Editing a nanobody against a Morganellaceae DUF5405 protein

The target, a DUF5405 domain-containing protein from Morganellaceae: MTLDPKDGVYISGTAFAIQRHVDEDSKAVQWRLLQINKLARCYELVCCHSDPWLLAIELTSYHVNRVKGKGIKSLDVYRQTVDVISRRCETAINALRPETLGGALNV

The starting binder, a 116-residue nanobody: EVQLQASGGGLVQAGGSLRLSCAASRSLFDFVIMGWYRQAPGKQRELVASIISDGDTDYPDSVKGRFAISRDNAENTVYLQMNSLKPEDTAVYYCNTWGDYGRDFWGQGTQVTVSS

Backbone model:
């Protein structure tokens, strides 16, 4: 799938994007974590949650594990990874939240 | 719009080296994939190197071990180091970015000619 700027934001410096999907009929909101398939040049669904902060946790965990998988054993690098990824997720989630216009969501 | 300016091509003897550069008009962190492709006369354009914004690289078997893609985020420039060049590497080389909401952007080609 391609990323639509109306409901999706690429997470800079990663191979992931966040999408806030609203079902056209039910108006139900589903937050999606998408990962690039670089051969197919498309985004693929990894997971979804009703709470977008769980996506931030998933993505942060993924990147810490990736650093460990590269053989890096440094608490400072792990802390930096958490800080960078969580901040970028927060920015993306906030960009996708509706304003307070008629909404139940508080940012 | 994204503008990509490729340079560094030329004539080189077999066994020689060249370094191609591709300057982007904006931050490389805005793209998911950056890559180098080549097209020889009468052939389809083929991937020769790619780098994802997270640092992962990929190469086809035909160039693996001889070519290396890298980036300089401060200069918004992607490089292709080509070593142990062979006549079959003769082609027009293009740089490409992908990920601006699913769009590809292509630079102008730079000719690489490897003489025997």
């Amino acid at each position: 799938m391609t990323l639509d700027p109306k409901d999706g934001v690429y997470i800079s410096g990663t191979a992931f994007a966040i999408q806030r999907h609203v079902d056209e009929d039910s108006k139900a909101v589903q937050w999606r974590l998408l990962q690039i398939n670089k051969l197919a040049r498309c985004y693929e669904l990894v997971c979804c949650h009703s709470d977008p902060w769980l996506l931030a946790i998933e993505l942060t965990s993924y990147h810490v594990n990736r650093v460990k998988g590269k053989g890096i054993k440094s608490l400072d690098v792990y802390r930096q990874t958490v800080d960078v990824i969580s901040r970028r997720c927060e920015t993306a989630i906030n960009a996708l939240r509706p304003e307070t216009l008629g909404g139940a969501l508080n940012v | 719009e994204v503008q990509l300016q490729a340079s560094g091509g030329g004539l080189v003897q077999a066994g020689g080296s060249l370094r191609l550069s591709c300057a982007a008009s904006r931050s490389l962190f805005d793209f998911v994939i950056m890559g180098w492709y080549r097209q020889a006369p009468g052939k389809q354009r083929e991937l020769v190197a790619s780098i994802i914004s997270d640092g992962d690289t990929d190469y086809p078997d035909s160039v693996k071990g001889r070519f290396a893609i890298s980036r300089d985020n401060a200069e918004n420039t992607v490089y292709l180091q080509m070593n142990s060049l062979k006549p079959e590497d003769t082609a027009v080389y293009y740089c490409n970015t992908w990920g601006d909401y699913g769009r590809d952007f292509w630079g102008q080609g730079t000719q690489v000619t490897v003489s025997s």

The site combined the target's strand residues Y10, I36, R41 and Y43 with loops around L3 to P5, S12 to A15 and K38, plus R66 on a helix. The binder's CDR1 lay against G13, Y10, I36 and K38, CDR2 reached across to R66, and CDR3 covered R41 and the loop at P5. Numbering runs sequentially along each chain, with no antibody scheme. All structures and binding outcomes here were computed, not measured.

Predicted affinity for the target after I52→L/W98→F was lower than for the starting binder. I52, in CDR2, had rested against the target's A15 and K38, while W98, in CDR3, had covered its I36, R41, C42 and Y43. The variant could not be placed reliably, and the pairing left either edit a possible cause.

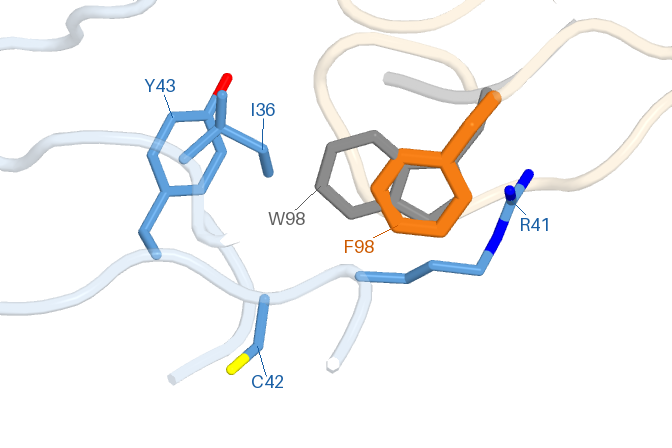
W98→F beside the target's I36, R41, C42 and Y43, with the old side chain gray, the new one orange and target residues blue. Only one of the repeated predictions is pictured each time, with dashes for its possible hydrogen bonds; the text counts only contacts that most of the models share.

Variant N96→T, in CDR3, showed a loss in predicted affinity. The asparagine had hydrogen-bonded to the target's R41. Threonine is shorter and branches near the backbone, so it may have missed the arginine, though the model gave no dependable complex to check.

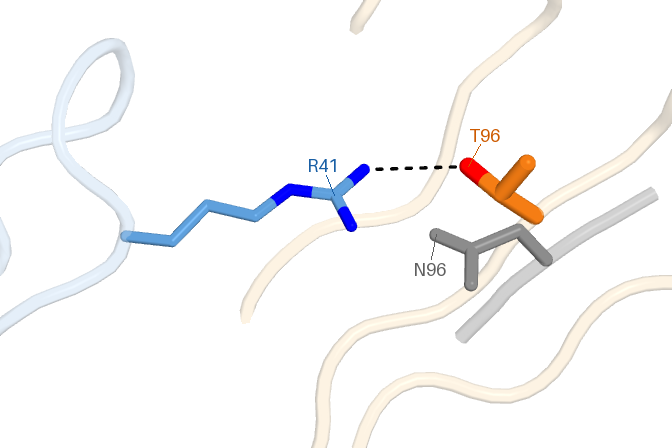
N96→T beside the target's R41.

For W98→F alone, modelled affinity declined. Phenylalanine kept an aromatic ring but offered less surface to the target's patch from I36 to Y43, and the binding mode became uncertain. This edit was thus unfavorable even without I52→L.

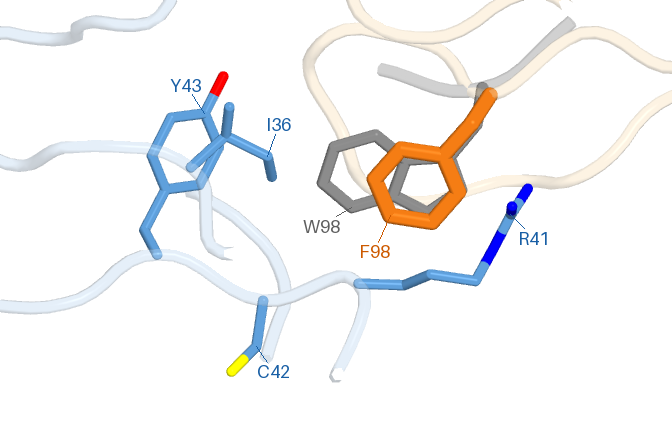
W98→F with the target's I36, R41, C42 and Y43.

With D54→W, predicted binding went down. This CDR2 aspartate had touched the target's T14 and formed a salt bridge with its R66. Trading that charge for a bulky ring probably explained why no convincing complex emerged. The starting binder remained the best design so far.

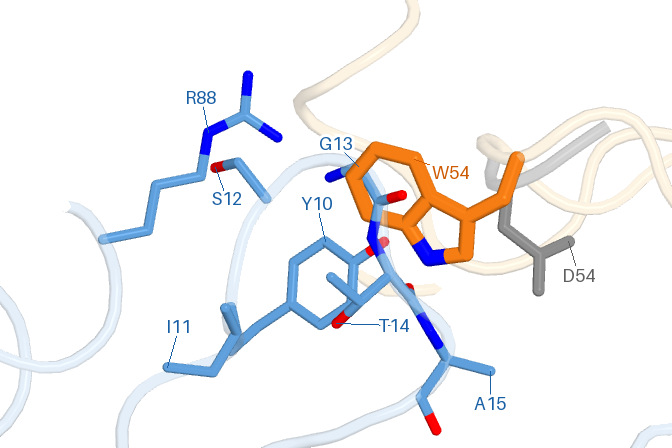
D54→W laid onto the earlier pose, near the target's Y10 to A15 and R88.

Computed affinity after R103→E improved greatly. Neither side chain at this CDR3 position made lasting contact with the target, but the backbone of the binder's D100 gained a hydrogen bond to the target's Y43. The charge reversal may have settled the loop, or suited a site rich in arginine and lysine. This became the best design so far and the base for the next edits.

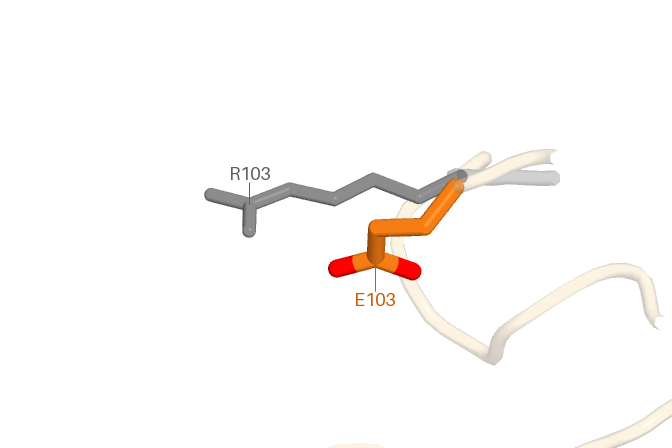
R103→E, with no target residue close enough to draw.

Variant F31→L/I33→L, both in CDR1, brought a large loss in predicted affinity. Position 31 had no stable contact before or after, and L33 met the target's K38 as isoleucine had. The binder's D54 lost touch with the target's T14, but that small shift hardly explained the drop.

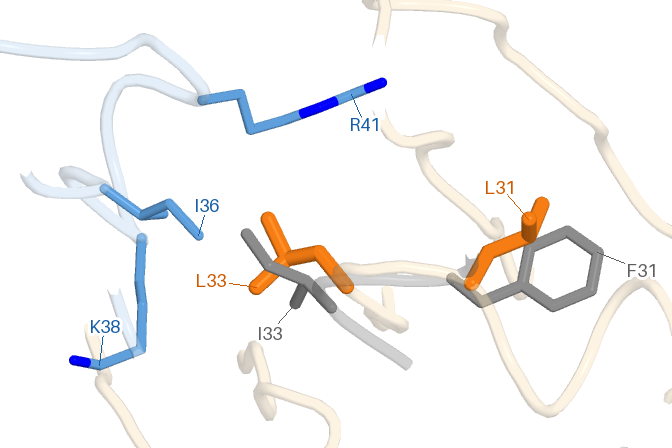
F31→L/I33→L near the target's I36, K38 and R41.

For D54→T/W98→E, expected affinity declined steeply. One edit removed the charge paired with the target's R66, and the other put a carboxylate where tryptophan had covered its I36 and Y43. Either could have cost the variant a well-defined placement.

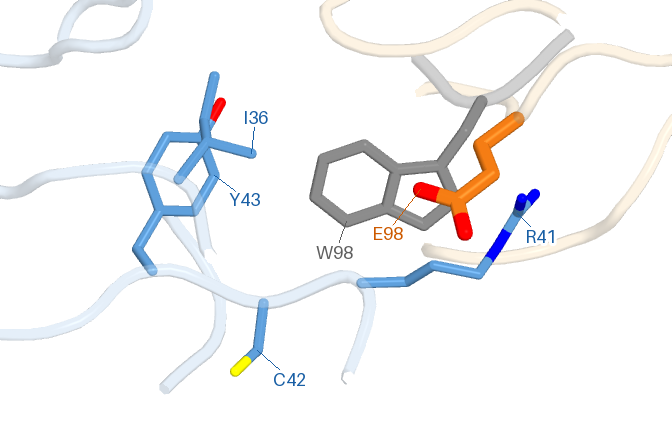
W98→E laid onto the earlier pose, by the target's I36, R41, C42 and Y43.

With N96→T, now on the R103→E background, predicted binding fell sharply. Again the amide that bonded to the target's R41 was gone, and again the complex was unresolved. The charge reversal apparently did not make that bond dispensable.

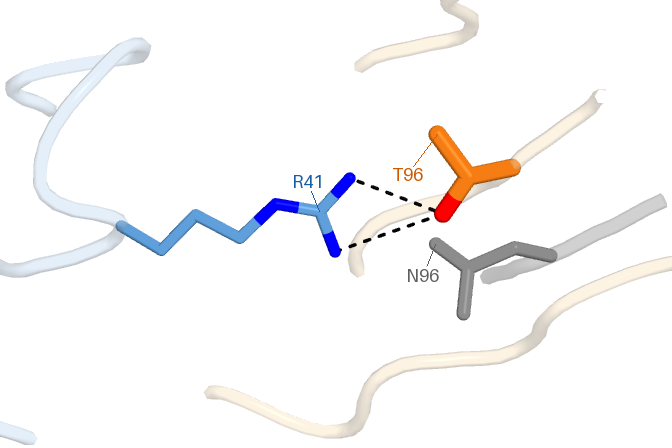
N96→T next to the target's R41.

Modelled affinity after S53→L was much reduced. This CDR2 serine had hydrogen-bonded to the target's Y10 and to the backbone of its G13 and T14. Leucine yielded no trustworthy arrangement, plausibly because it was too large to sit so near the target's main chain.

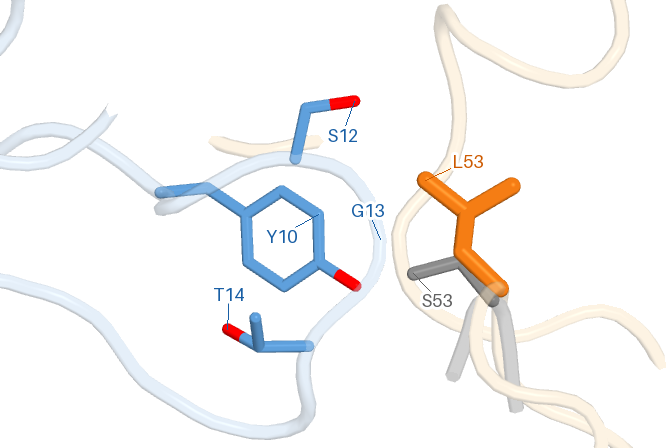
S53→L beside the target's Y10, S12, G13 and T14.

Variant W98→E, on its own, gave a large loss in predicted affinity. An acid near the target's R41 might sound attractive, but the tryptophan had also lain against I36, C42 and Y43. The model could not place the variant, and I suspect this largely nonpolar patch was a poor home for a charge.

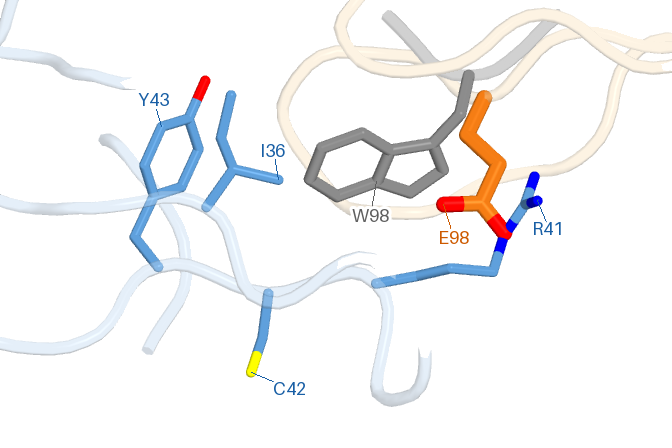
W98→E laid onto the earlier pose, facing the target's I36, R41, C42 and Y43.

For Y101→W, in CDR3, computed affinity declined heavily. Tyrosine had nestled against the target's L3, D4 and P5 while hydrogen-bonding to the backbone of its G8. Tryptophan is wider and lacks the hydroxyl, and either difference could explain why the fit became uncertain.

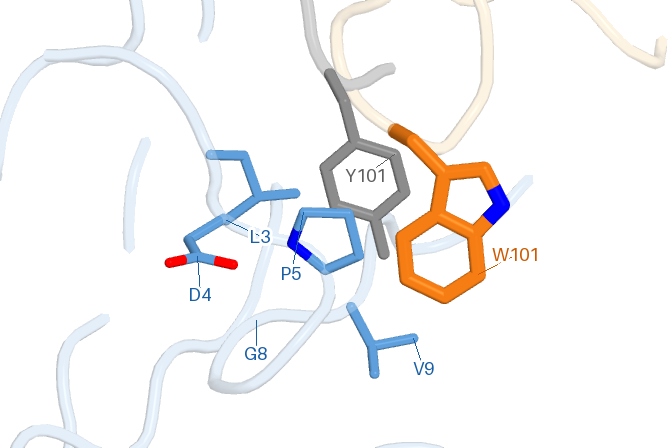
Y101→W near the target's L3, D4, P5, G8 and V9.

With D54→W, this time alongside the retained E103, predicted binding dropped a long way. As before, the acid facing the target's R66 was removed and no credible complex formed in the model. The extra negative charge in CDR3 seemed no substitute for that salt bridge.

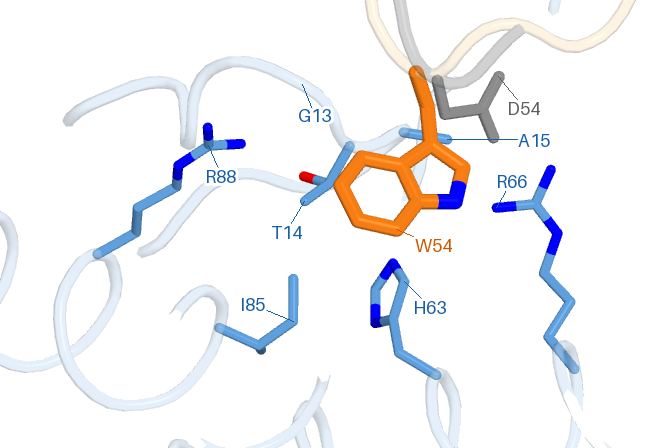
D54→W laid onto the earlier pose, near the target's G13 to A15, H63, R66, I85 and R88.

Predicted affinity after S53→G improved. Glycine gave up serine's hydrogen bonds and only grazed the target's Y10, G13 and T14, so the contacts did not explain the gain. Together with the leucine result, it suggested that room or backbone freedom mattered more here than hydrogen bonding. The edit joined R103→E in the best design so far.

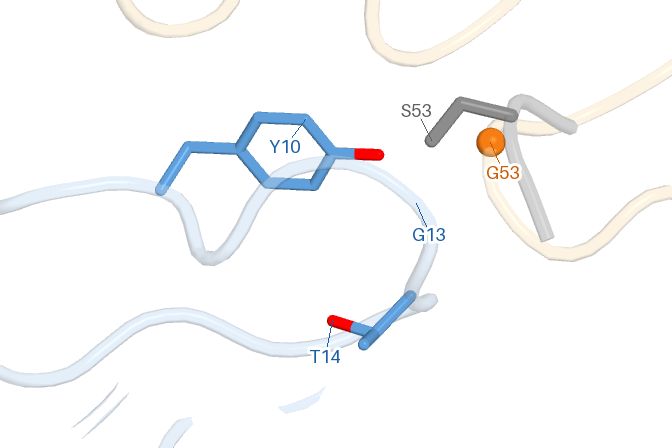
S53→G beside the target's Y10, G13 and T14.

Variant T57→I/D104→E showed a large loss in expected affinity. T57, in CDR2, had only brushed the target's K38, whereas D104, in CDR3, had formed a salt bridge with its R41. Glutamate's extra carbon may have misplaced the charge, but with paired edits and no reliable structure, the cause stayed open.

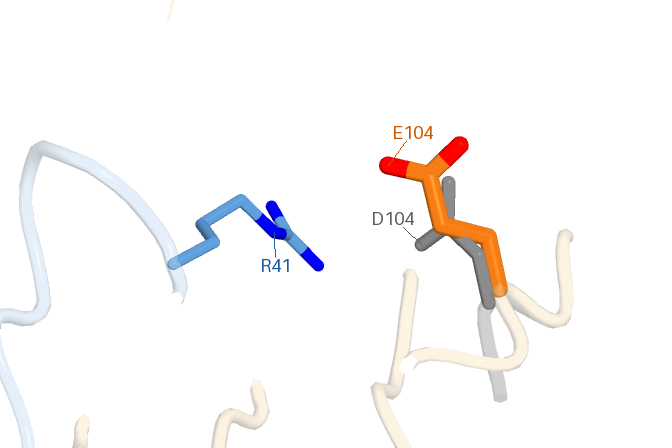
D104→E laid onto the earlier pose, beside the target's R41.

For I52→W/Y101→F, modelled affinity declined sharply. W52 added the target's M1 and I36 to the existing K38 contact. F101 kept the target's L3 and P5 but lost D4 and the hydrogen bond to G8. Elsewhere, the binder's F29 gained the target's S12, and D54 gained a salt bridge to K38. However, the binder's V32, I33 and Y37 let go of the target's I36, K38 and R41, respectively. The interface seemed to have shifted, and neither edit could be singled out.

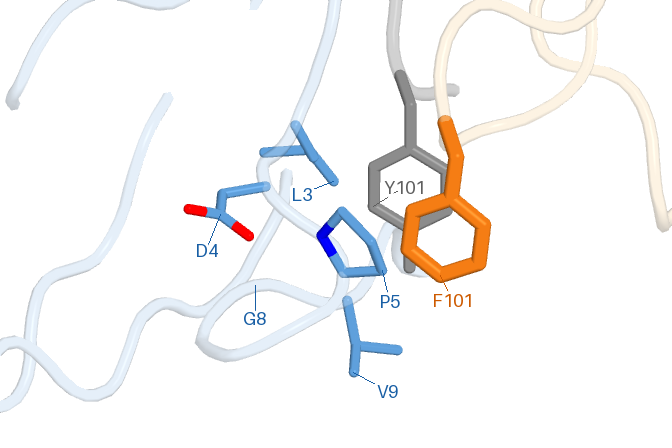
Y101→F near the target's L3, D4, P5, G8 and V9.

With W98→L/D100→S, predicted binding went up. Of the target residues tryptophan had covered, leucine kept only R41. S100, also in CDR3, preserved aspartate's contact with the target's Y10 and its backbone bond to Y43, while the binder's I33 lost the target's K38. These thinner contacts did not account for the gain, and neither edit was tested alone. Still, position 98 evidently did not always need a large ring. Both edits entered the best design so far.

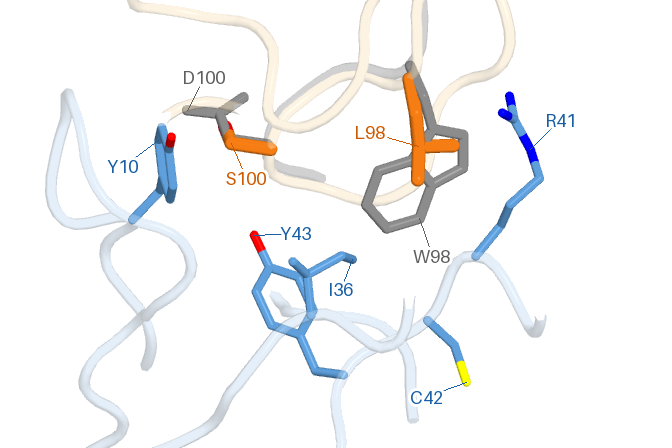
W98→L/D100→S among the target's Y10, I36, R41, C42 and Y43.

Computed affinity after F31→I/N96→D was greatly reduced, and the complex was poorly defined. F31 had made only glancing contact with the target's Y10, while N96 had bonded to its R41. Aspartate could in principle pair with arginine, but it may have repelled the binder's D104, which already did so. The CDR1 edit could equally have been responsible.

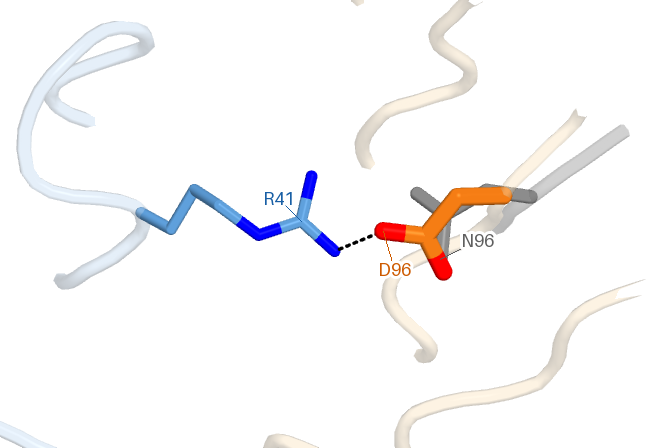
N96→D beside the target's R41.

Variant G53→F produced a large loss in predicted affinity. Glycine had sat lightly against the target's Y10, G13 and T14, and with a ring there the model found no secure placement. Like leucine before it, phenylalanine was probably too bulky.

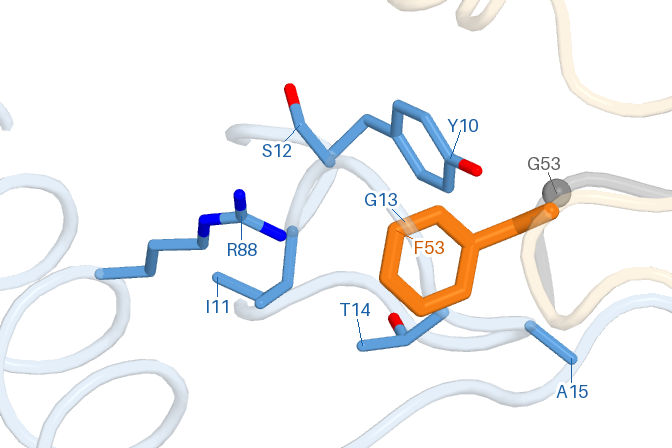
G53→F laid onto the earlier pose, near the target's Y10 to A15 and R88.

For I33→R, in CDR1, expected affinity declined steeply. Isoleucine had been lying against the target's I36 and R41. Arginine brought a long, positive side chain close to the target's own R41 and K38, and repulsion or crowding likely left the variant without a clear binding mode.

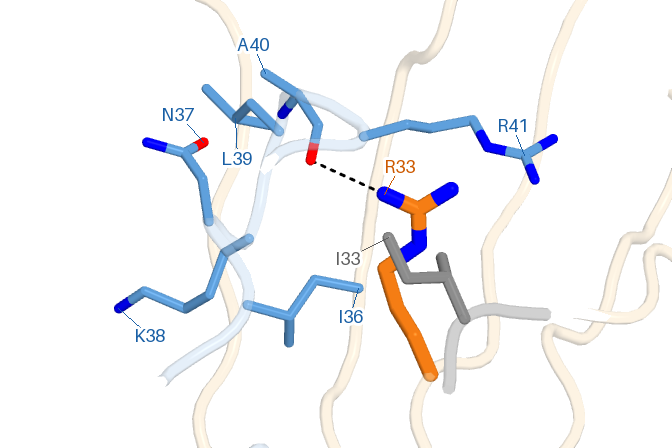
I33→R near the target's I36 to R41.

The best design overall carried S53→G/W98→L/D100→S/R103→E. It was predicted to bind far better than the starting nanobody, although its modelled interface was only moderately certain.

Its sequence: EVQLQASGGGLVQAGGSLRLSCAASRSLFDFVIMGWYRQAPGKQRELVASIIGDGDTDYPDSVKGRFAISRDNAENTVYLQMNSLKPEDTAVYYCNTLGSYGEDFWGQGTQVTVSS

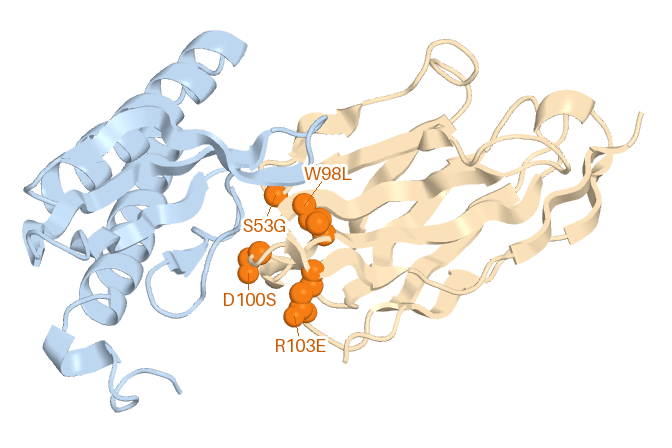
The whole final complex, with the target pale blue, the binder pale orange and side chains that differ from the start as orange spheres.

The predictions favored a binder that met this target's positive charges with well-placed polar and acidic groups. The target's R41 took hydrogen bonds from the binder's N96 and framework Y37, and a salt bridge from D104. The target's R66 paired with the binder's D54 and D56, and its K38 with D58. Asparagine at 96 and aspartate at 54 were preferred to the replacements tried, and glutamate was much preferred to arginine at 103, despite making no lasting contact.

Between those charges, the models favored modest nonpolar side chains: the binder's V32 and I33 against the target's I36, I52 against K38, and L98 against R41, the last supported only together with S100. They also favored tyrosine at 101, able to rest on the target's L3 to P5 and bond to G8, a backbone hydrogen bond from position 100 to the target's Y43, and glycine at 53. They argued against bulk at 53 or 54, arginine at 33, glutamate or phenylalanine at 98, and tryptophan at 101.